# Reading a nanobody interface on an IS200/IS605 transposase

The target is an IS200/IS605 family transposase from Aeromonas caviae, and the binder is a nanobody. Both chains are numbered sequentially from their first residue shown.

Target sequence: SRHAAYALHVHLVFITKYRKPILGDLHHASFSQCAAEVCRDFGAELKECDGEADHVHMLIEYAPTVQLSVLVISLKAVTSRRLRYDFLDLRGAYSKPVLWT

Starting binder, the first baseline: QVQLQESGGGSVQAGGSLRLSCVASGSVSRIYSVDWYRQAPGKQRELVAGITRDGTEYYGDFVKGRFTISRDNAKNTVYLQMDSLKPEDTAVYYCAAFVVSRKTPPYDYWGHGTQVTVSS

Predicted starting complex, target first:
């Protein structure tokens, strides 16, 4: 619609490298908080965030002006960095600082 | 672009203290976190401490209780207060800024490093 503001939605699934079942409740909580902050910085909103031991599912509301590919790359990089900082067990799970596939 | 300048390194006797500074310039509003890393000869670079834009602090396990990270937003400066220094803390200490923006992939900017030497 012209002259109307509207929001788009995307479902994202981040799967742990090698599909290792390493994510517990505290990891998911930290992920959700971190992802919400990144979304907010991009002018987007994290609407839902859940998952299991080997993945995270997100529902993200965003404006048409958001560069989704940059948001996705940034979500992966920031959450991987934050989780490895916060949780020693995740630092030992992989030799490189890459958490997601 | 972000530029980082470390200072405050030097030589100190075991048990002493040093305060490292990392001054950021350029596109500083896009910095998500500032970290301190260290690398001794023949060793892998390791995380010492970091602080996020929201003020969350994190520390490497070996550092617990001896070092404190802090930030002065007015000066775009992050500090690492290092107390109770031991000879094994001898290393080059690097400041790194993790930058996130809406239009480009995230990127790490690194300082040139500052030498810390702790003699027994």
């Amino acid at each position: 619609s012209r002259h109307a503001a509207y929001a788009l939605h995307v479902h994202l699934v981040f799967i742990t490298k090698y599909r290792k079942p390493i994510l517990g409740d505290l990891h998911h909580a930290s992920f959700s908080q971190c992802a919400a902050e990144v979304c907010r910085d991009f002018g987007a909103e994290l609407k839902e965030c859940d998952g299991e031991a080997d993945h995270v599912h997100m529902l993200i509301e965003y404006a048409p002006t958001v560069q989704l590919s940059v948001l996705v790359i940034s979500l992966k990089a920031v959450t991987s960095r934050r989780l490895r900082y916060d949780f020693l067990d995740l630092r030992g799970a992989y030799s490189k600082p890459v958490l997601w596939t | 672009q972000v530029q980082l300048q470390e200072s405050g390194g030097g030589s100190v006797q075991a048990g002493g203290s040093l305060r490292l500074s990392c001054v950021a310039s350029g596109s500083v509003s896009r910095i998500y976190s500032v970290d301190w890393y260290r690398q001794a000869p023949g060793k892998q670079r390791e995380l010492v401490a970091g602080i996020t834009r929201d003020g969350t602090e994190y520390y490497g396990d070996f550092v617990k209780g001896r070092f404190t990270i802090s930030r002065d937003n007015a000066k775009n400066t992050v500090y690492l207060q290092m107390d109770s220094l031991k000879p094994e803390d001898t290393a080059v200490y690097y400041c790194a800024a993790f930058v996130v923006s809406r239009k480009t992939p995230p990127y790490d900017y690194w300082g040139h490093g500052t030498q810390v030497t702790v003699s027994s």

Every structure and every binding outcome below comes from computation, not from a measurement, so read each one as a prediction.

## CDR1 and the rim of CDR3

I'm tempted to drop the candidate with edits Y32D and S101G. Would that mean missing a better binder?

Prediction: No, drop it; binding is expected to fall sharply. In the baseline, CDR1 residue Y32 packs against target V78 and hydrogen-bonds to R82, while S101 in CDR3 only grazes F42, V70 and S74. The edited complex has no dependable placement, so its new contacts can't be read. D lacks the aromatic ring that Y offers V78, a likely part of the loss, though the two edits are not separated.

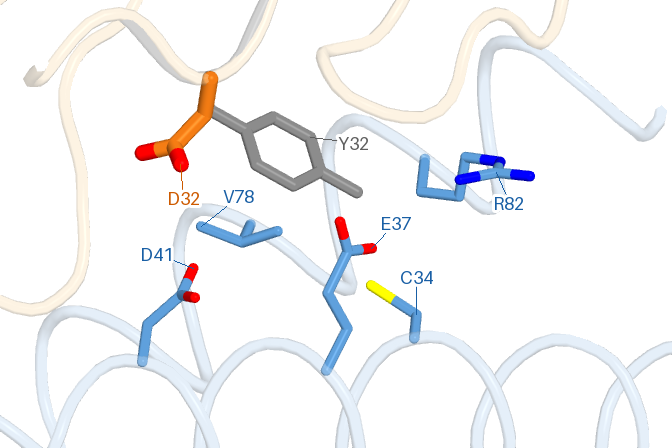
Y32D, with the variant laid onto the earlier design's pose: old side chain gray, new one orange, and target residues C34, E37, D41, V78 and R82 blue. Throughout, dashed lines are the polar contacts of just the one model drawn; the text follows the consensus of the predictions, so the two can differ.

For binding to the target, is the S33T candidate an upgrade or a downgrade?

Prediction: Neither; a sideways move. S33, in CDR1, sits at the edge of target R81. T33 packs on Y85 instead. The edit adds only one methyl group, which may be too little to matter. The baseline keeps S33.

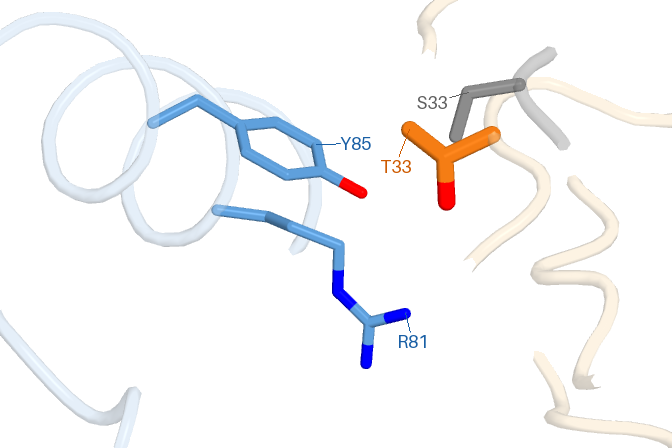
S33T near target residues R81 and Y85.

My supervisor asked me to check this, so I would be grateful for your help: is the K103G version a better binder than the baseline?

Prediction: No, they're modelled as on par. K103 lies in CDR3 and makes only marginal contact with target Q67 and V70, and G103 does the same. Nearby, V100 now packs on V78. The lost positive charge had no acidic partner here, which may be why its removal costs so little. K103 stays.

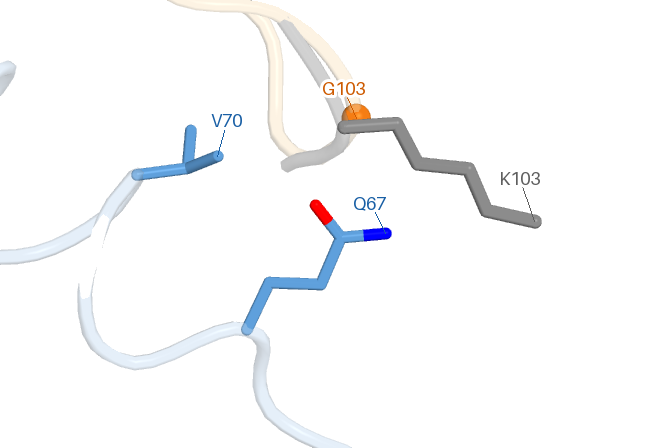
K103G near target residues Q67 and V70.

## CDR2 around Y85

Assuming the Y58L candidate were built, would it beat the baseline at binding the target?

Prediction: Most likely, yes, by a clear margin. Y58 in CDR2 packs on target Y85; L58 packs on both Y85 and R91. The backbone of I51 also gains a hydrogen bond to Y85, and T56 now packs there. A smaller greasy side chain may leave neighbors more room to share Y85. L58 is carried into the baseline.

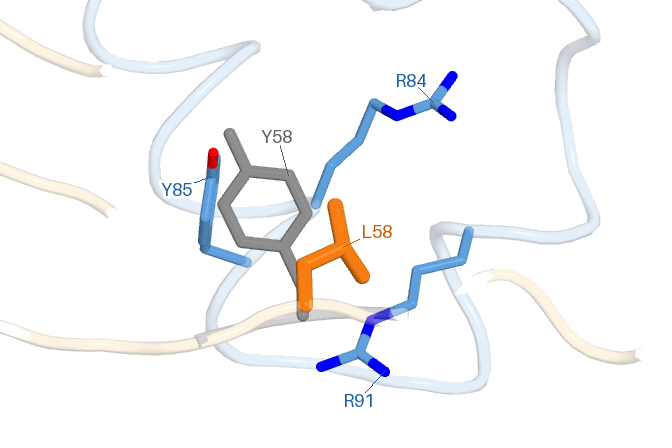
Y58L, with the old binder laid onto the new pose, near target residues R84, Y85 and R91.

I'm tempted to drop the Y59M candidate. Would that mean missing a better binder?

Prediction: No, it is expected to bind about the same. Next door in CDR2, Y59 lightly meets target R91, and M59 does likewise. With so little contact on either side of the edit, there is little to gain or lose. Y59 stays.

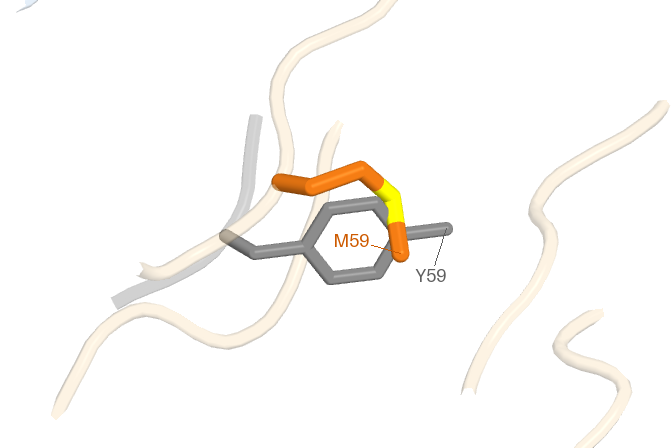
Y59M, where no target residue is close enough to be drawn.

For binding to the target, is the candidate carrying G50W, L58Y, T104K and P105L an upgrade or a downgrade?

Prediction: A downgrade, and a plain one. In CDR2, G50 only skims Y85, whereas W50 packs on R82 and Y85. Y58 replaces L58's packing on Y85 and R91 with packing on Y85 and D86 plus hydrogen bonds to R82 and D86. In CDR3, position 104 stays marginal at V70, and L105 adds V70 to P105's packing on I73. S33, T52 and the I51 backbone all lose contacts with Y85. So many new contacts don't explain a weaker prediction, and the four edits can't be told apart. The baseline is unchanged.

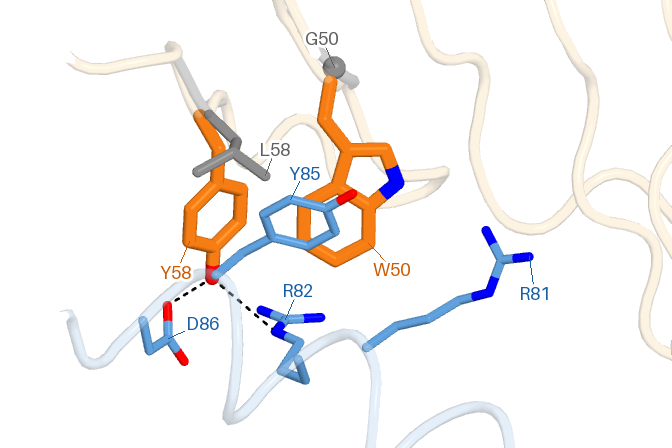
G50W and L58Y, with the old binder laid onto the new pose, near target residues R81, R82, Y85 and D86.

## The CDR3 aromatic and its CDR2 neighbors

My supervisor asked me to check this too: is the F98H version a better binder than the baseline?

Prediction: No, it's a much poorer binder in the model. F98, in CDR3, packs on target A77, V78 and R81. With H98 the complex finds no reliable arrangement. H is more polar than F, which probably suits the greasy surface of A77 and V78 less well. F98 stays.

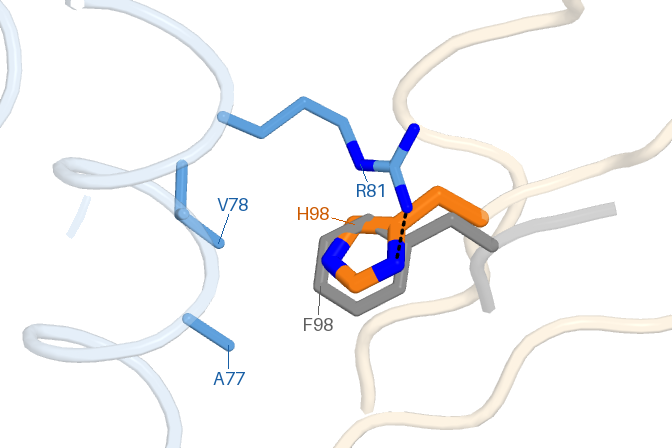
F98H near target residues A77, V78 and R81.

Assuming the candidate with V34L, T56D, S101A and P105L were built, would it beat the baseline?

Prediction: Probably not; it would fall far short. V34 in CDR1 brushes Y85, T56 in CDR2 hydrogen-bonds to R82 and packs on Y85, S101 sits lightly by F42, V70 and S74, and P105 packs on I73. None of the replacements can be placed with confidence. D56 would bring a negative charge that could suit R82 but not nearby D86. Which edit does the damage is unknown, and all four are left behind.

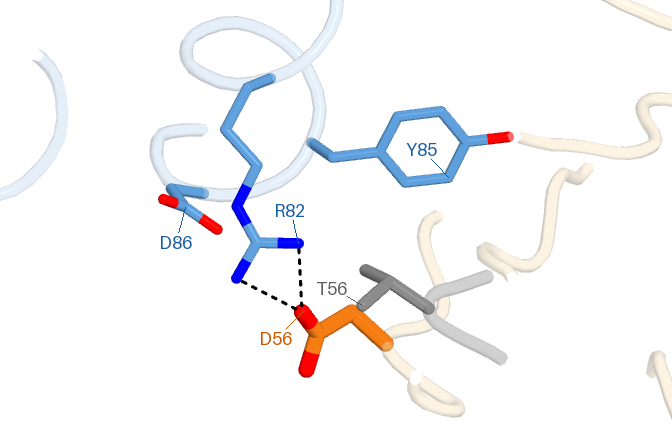
T56D near target residues R82, Y85 and D86.

I'm tempted to drop the candidate with T56S, L58Y, S101N and K103E. Would that mean missing a better binder?

Prediction: No, it is expected to bind about the same. S56 keeps only a light touch on R82, losing T56's hydrogen bond and its packing on Y85. Y58 still packs on Y85 and R91, as L58 does. N101 and E103 stay as peripheral as the residues they replace. R53 gains a salt bridge with D41, but S33 and the I51 backbone lose contacts with Y85, and P106 loses A77. Gains and losses may simply offset. The baseline stands.

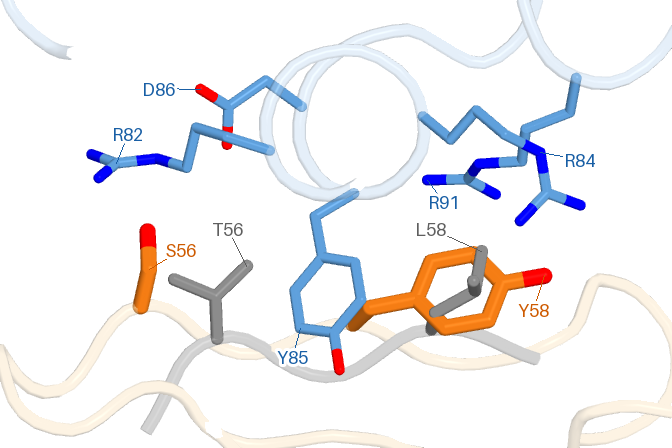
T56S and L58Y near target residues R82, R84, Y85, D86 and R91.

For binding to the target, is the candidate with D54Y and T56E an upgrade or a downgrade?

Prediction: A downgrade, plainly. D54, in CDR2, forms a salt bridge with target R82; Y54 merely grazes E37. E56 takes up a salt bridge with R82, but also sits near D86, which carries the same charge. R53 gains a salt bridge with D41, while S33 loses Y85. Like charges at E56 and D86 may be part of the cost, though the edits come as a pair. Neither is kept.

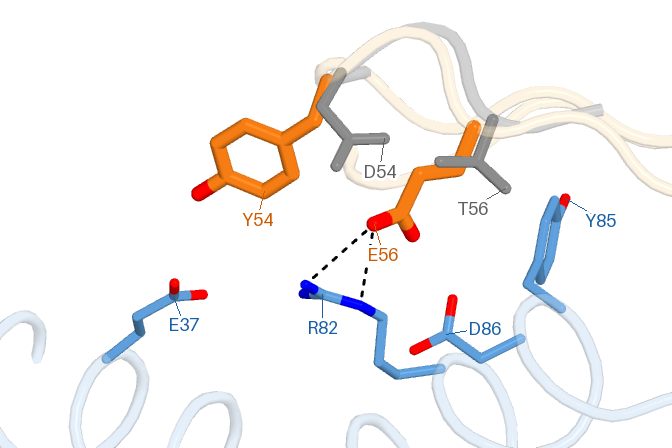
D54Y and T56E near target residues E37, R82, Y85 and D86.

My supervisor has another for me to check: is the version with T56M and F98W a better binder than the baseline?

Prediction: No, it's a far poorer binder by this forecast. T56 gives up its hydrogen-bonding group, and F98 gives way to a larger aromatic. No trustworthy pose emerges to show what either new residue does. W may be too big for the space F fills against A77, V78 and R81, but T56M could share the blame. Both edits are set aside.

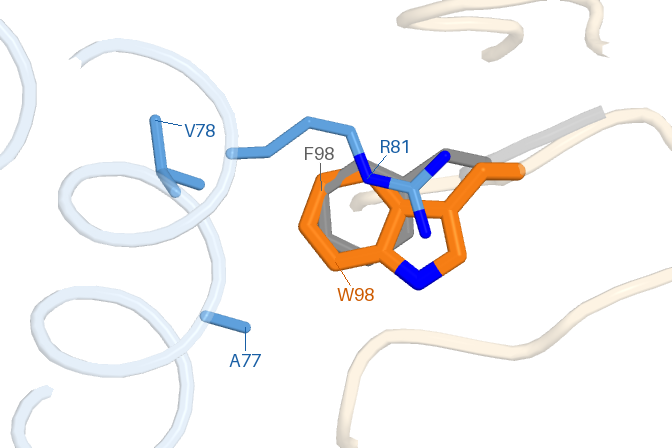
F98W near target residues A77, V78 and R81.

Assuming the candidate with P106V and D108E were built, would it beat the baseline?

Prediction: Probably not; it would fall well short. P106, late in CDR3, packs on target I73, S74 and A77, and D108 forms a salt bridge with R81. The edited complex doesn't settle. E keeps the negative charge on a longer side chain, and V lacks the proline ring; either change could matter, and this pair can't say which. P106 and D108 remain.

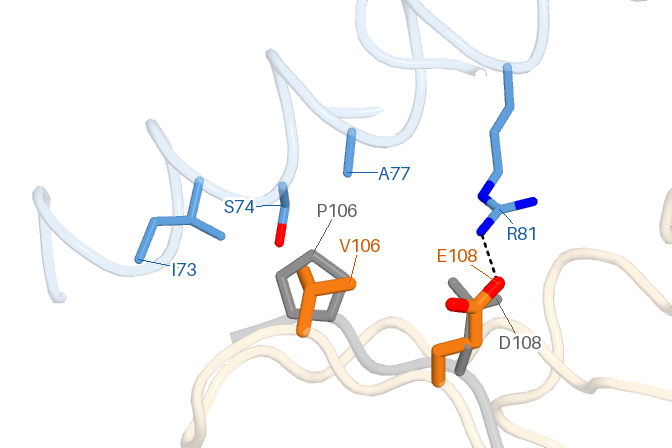
P106V and D108E near target residues I73, S74, A77 and R81.

I'm tempted to drop the F98I candidate. Would that mean missing a better binder?

Prediction: No, drop it; binding is expected to decline plainly. I98 still packs on R81 but loses F98's packing on A77 and V78. I is greasy but has no aromatic ring, so hydrophobicity alone seems not to be enough here. F98 stays.

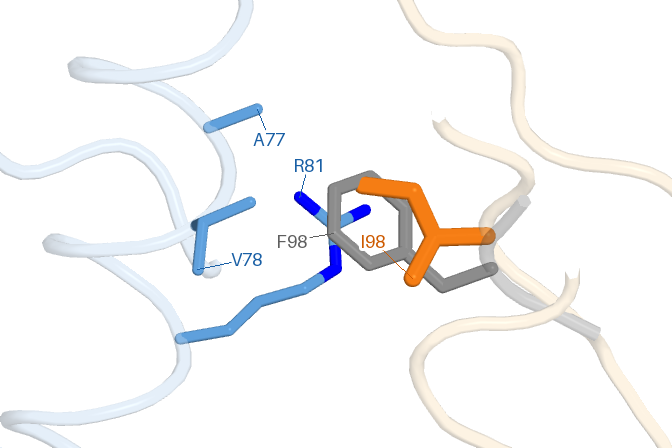
F98I near target residues A77, V78 and R81.

## CDR2 and the CDR3 prolines

For binding to the target, is the candidate with T52Y and L58K an upgrade or a downgrade?

Prediction: An upgrade, and a clear one. In CDR2, T52 packs on Y85, while Y52 packs on R82. L58 gives up its packing on Y85 and R91, and K58 sits loosely by Y85 and D86. Elsewhere, Y32 gains a hydrogen bond to E37, R53 a salt bridge with E37, and L47 packing on Y85; S33, T56 and the I51 backbone lose contacts with Y85. The larger aromatic at 52 may help by covering R82, but the edits aren't separated. Both join the baseline.

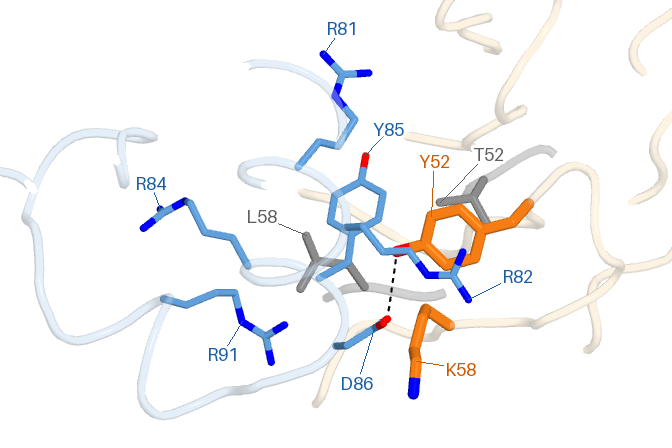
T52Y and L58K near target residues R81, R82, R84, Y85, D86 and R91.

My supervisor asks again: is the version with R102F and P106W a better binder than the baseline?

Prediction: No, it's expected to be a much poorer binder. The side chain of R102, in CDR3, hydrogen-bonds to the backbone of target D41 and packs on F42. P106 packs on I73, S74 and A77. The edited pair yields no convincing pose. F can't replace R's hydrogen bond, and W is far bulkier than P, so either could be at fault. Both originals stay.

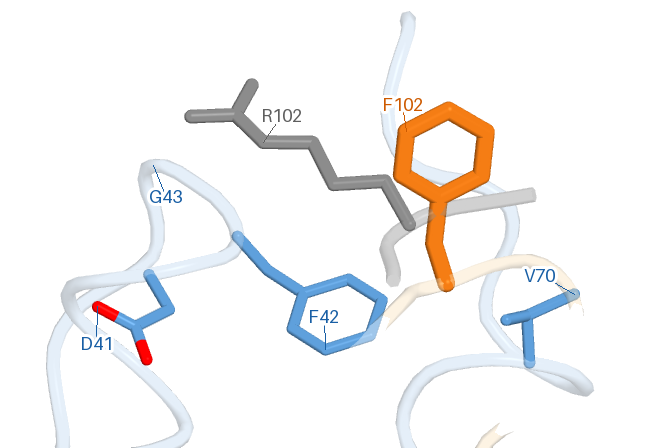
R102F near target residues D41, F42, G43 and V70.

Assuming the P106V candidate were built, with no other edit, would it beat the baseline?

Prediction: Probably not; it would fall far short. V106 packs only on A77, losing I73 and S74. R30 gains a side-chain hydrogen bond to the backbone of D41 and V100 packs on F42, but Y32 loses its hydrogen bond to E37. V is also hydrophobic, so the proline ring itself seems to matter. P106 stays.

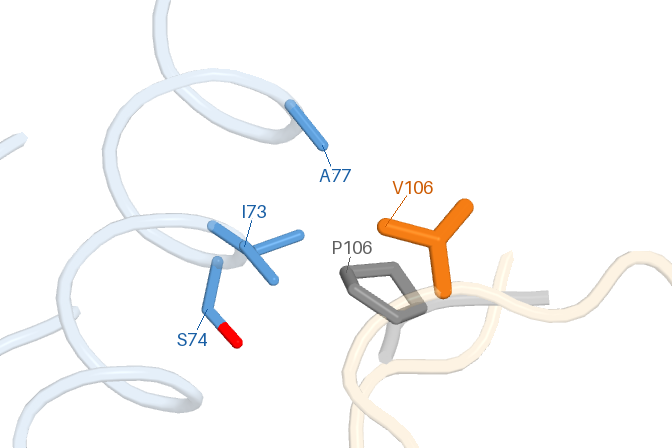
P106V near target residues I73, S74 and A77.

I'm tempted to drop the candidate with D35I, Y52M, R53V and F98Q. Would that mean missing a better binder?

Prediction: No, drop it; binding is predicted to decline severely. In CDR1, I35 packs on R81 and Y85, which D35 only skirts. In CDR2, M52 packs on R82 and Y85, but V53 loses R53's salt bridges with E37 and D41. In CDR3, Q98 packs on R81 and its side chain hydrogen-bonds to the backbone of A77, but it no longer packs on V78. R30 picks up a salt bridge with D41, and Y32 trades hydrogen bonds to E37 and R82 for one to D41. Losing the positive charge at 53 beside two acids is a plausible cost, but four edits are mixed. None is kept.

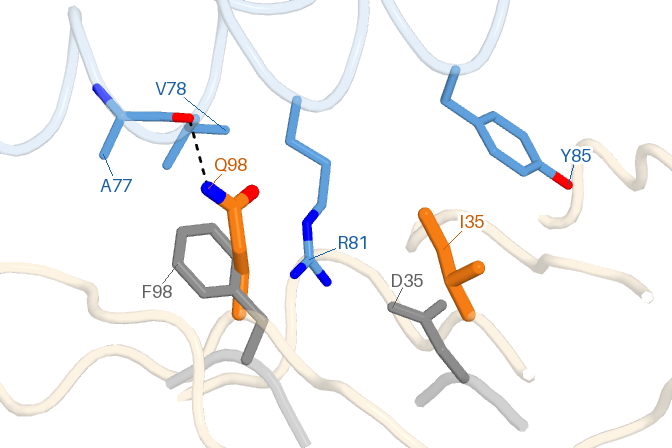
D35I and F98Q near target residues A77, V78, R81 and Y85.

For binding to the target, is the candidate with T56G, K58Y, S101T and T104S an upgrade or a downgrade?

Prediction: An upgrade, again a clear one. G56 gives up T56's hydrogen bond to R82 and has no lasting contact of its own. Y58 packs on Y85, where K58 was loose. T101 and S104 remain peripheral. D35 gains a salt bridge with R81, Y52 packs on D86, and the Y59 backbone hydrogen-bonds to R91. The restored aromatic at 58 may help, but no single edit can be credited. All four enter the baseline.

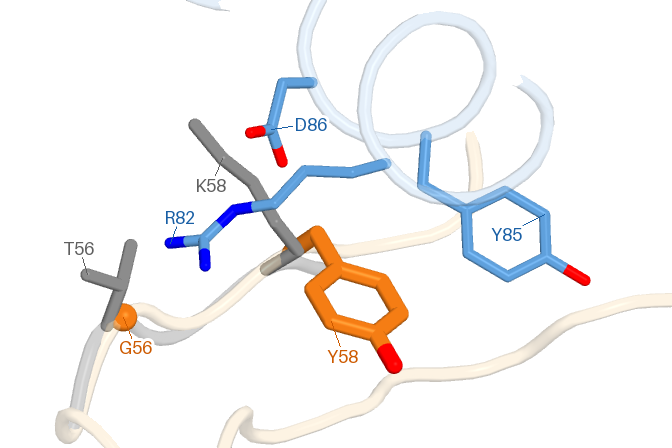
T56G and K58Y near target residues R82, Y85 and D86.

## The whole interface

That last baseline is the overall best, predicted to bind far better than the starting design. It differs from the start by T52Y, T56G, S101T and T104S; position 58 has returned to Y.

Final binder: QVQLQESGGGSVQAGGSLRLSCVASGSVSRIYSVDWYRQAPGKQRELVAGIYRDGGEYYGDFVKGRFTISRDNAKNTVYLQMDSLKPEDTAVYYCAAFVVTRKSPPYDYWGHGTQVTVSS

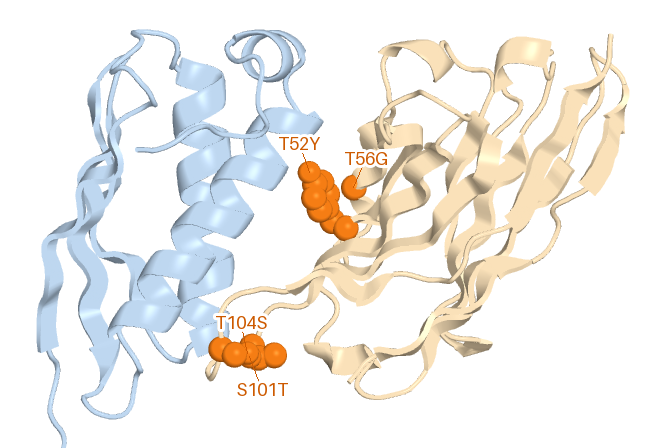
The whole final complex, with the target pale blue, the binder pale orange, and the side chains that differ from the start shown as orange spheres.

## What this target wants from a binder

The predictions favor a greasy CDR3 core facing the helix that holds I73, A77 and V78. F98 is the clearest case: H and I each lose when tried alone, and W and Q lose in combinations. Keep F there. P106 is nearly as clear, since V loses even by itself.

Around that core, the target offers charges to match. R81 and R82 favor acids at D35, D108 and D54, and E37 and D41 favor a positive residue at R53. R102 reaches the D41 backbone and F42, and Y32 reaches V78, R82 and E37. Replacements at all these positions lost, but always alongside other edits, so the case for each is suggestive.

CDR2 is more adjustable. An aromatic at 52 appears in both later improvements, resting on R82. Position 58 depends on its surroundings: L improves on Y in the starting design, yet Y returns in the best one. At 56, G and S are tolerated in combinations, while D, E and M appear only in losing ones, so an acid near D86 is best avoided, with some doubt.

The rim matters least: S33T, Y59M and K103G change almost nothing. Above all, more contacts did not always mean a better prediction, so protect F98 and P106 before adding bulk elsewhere.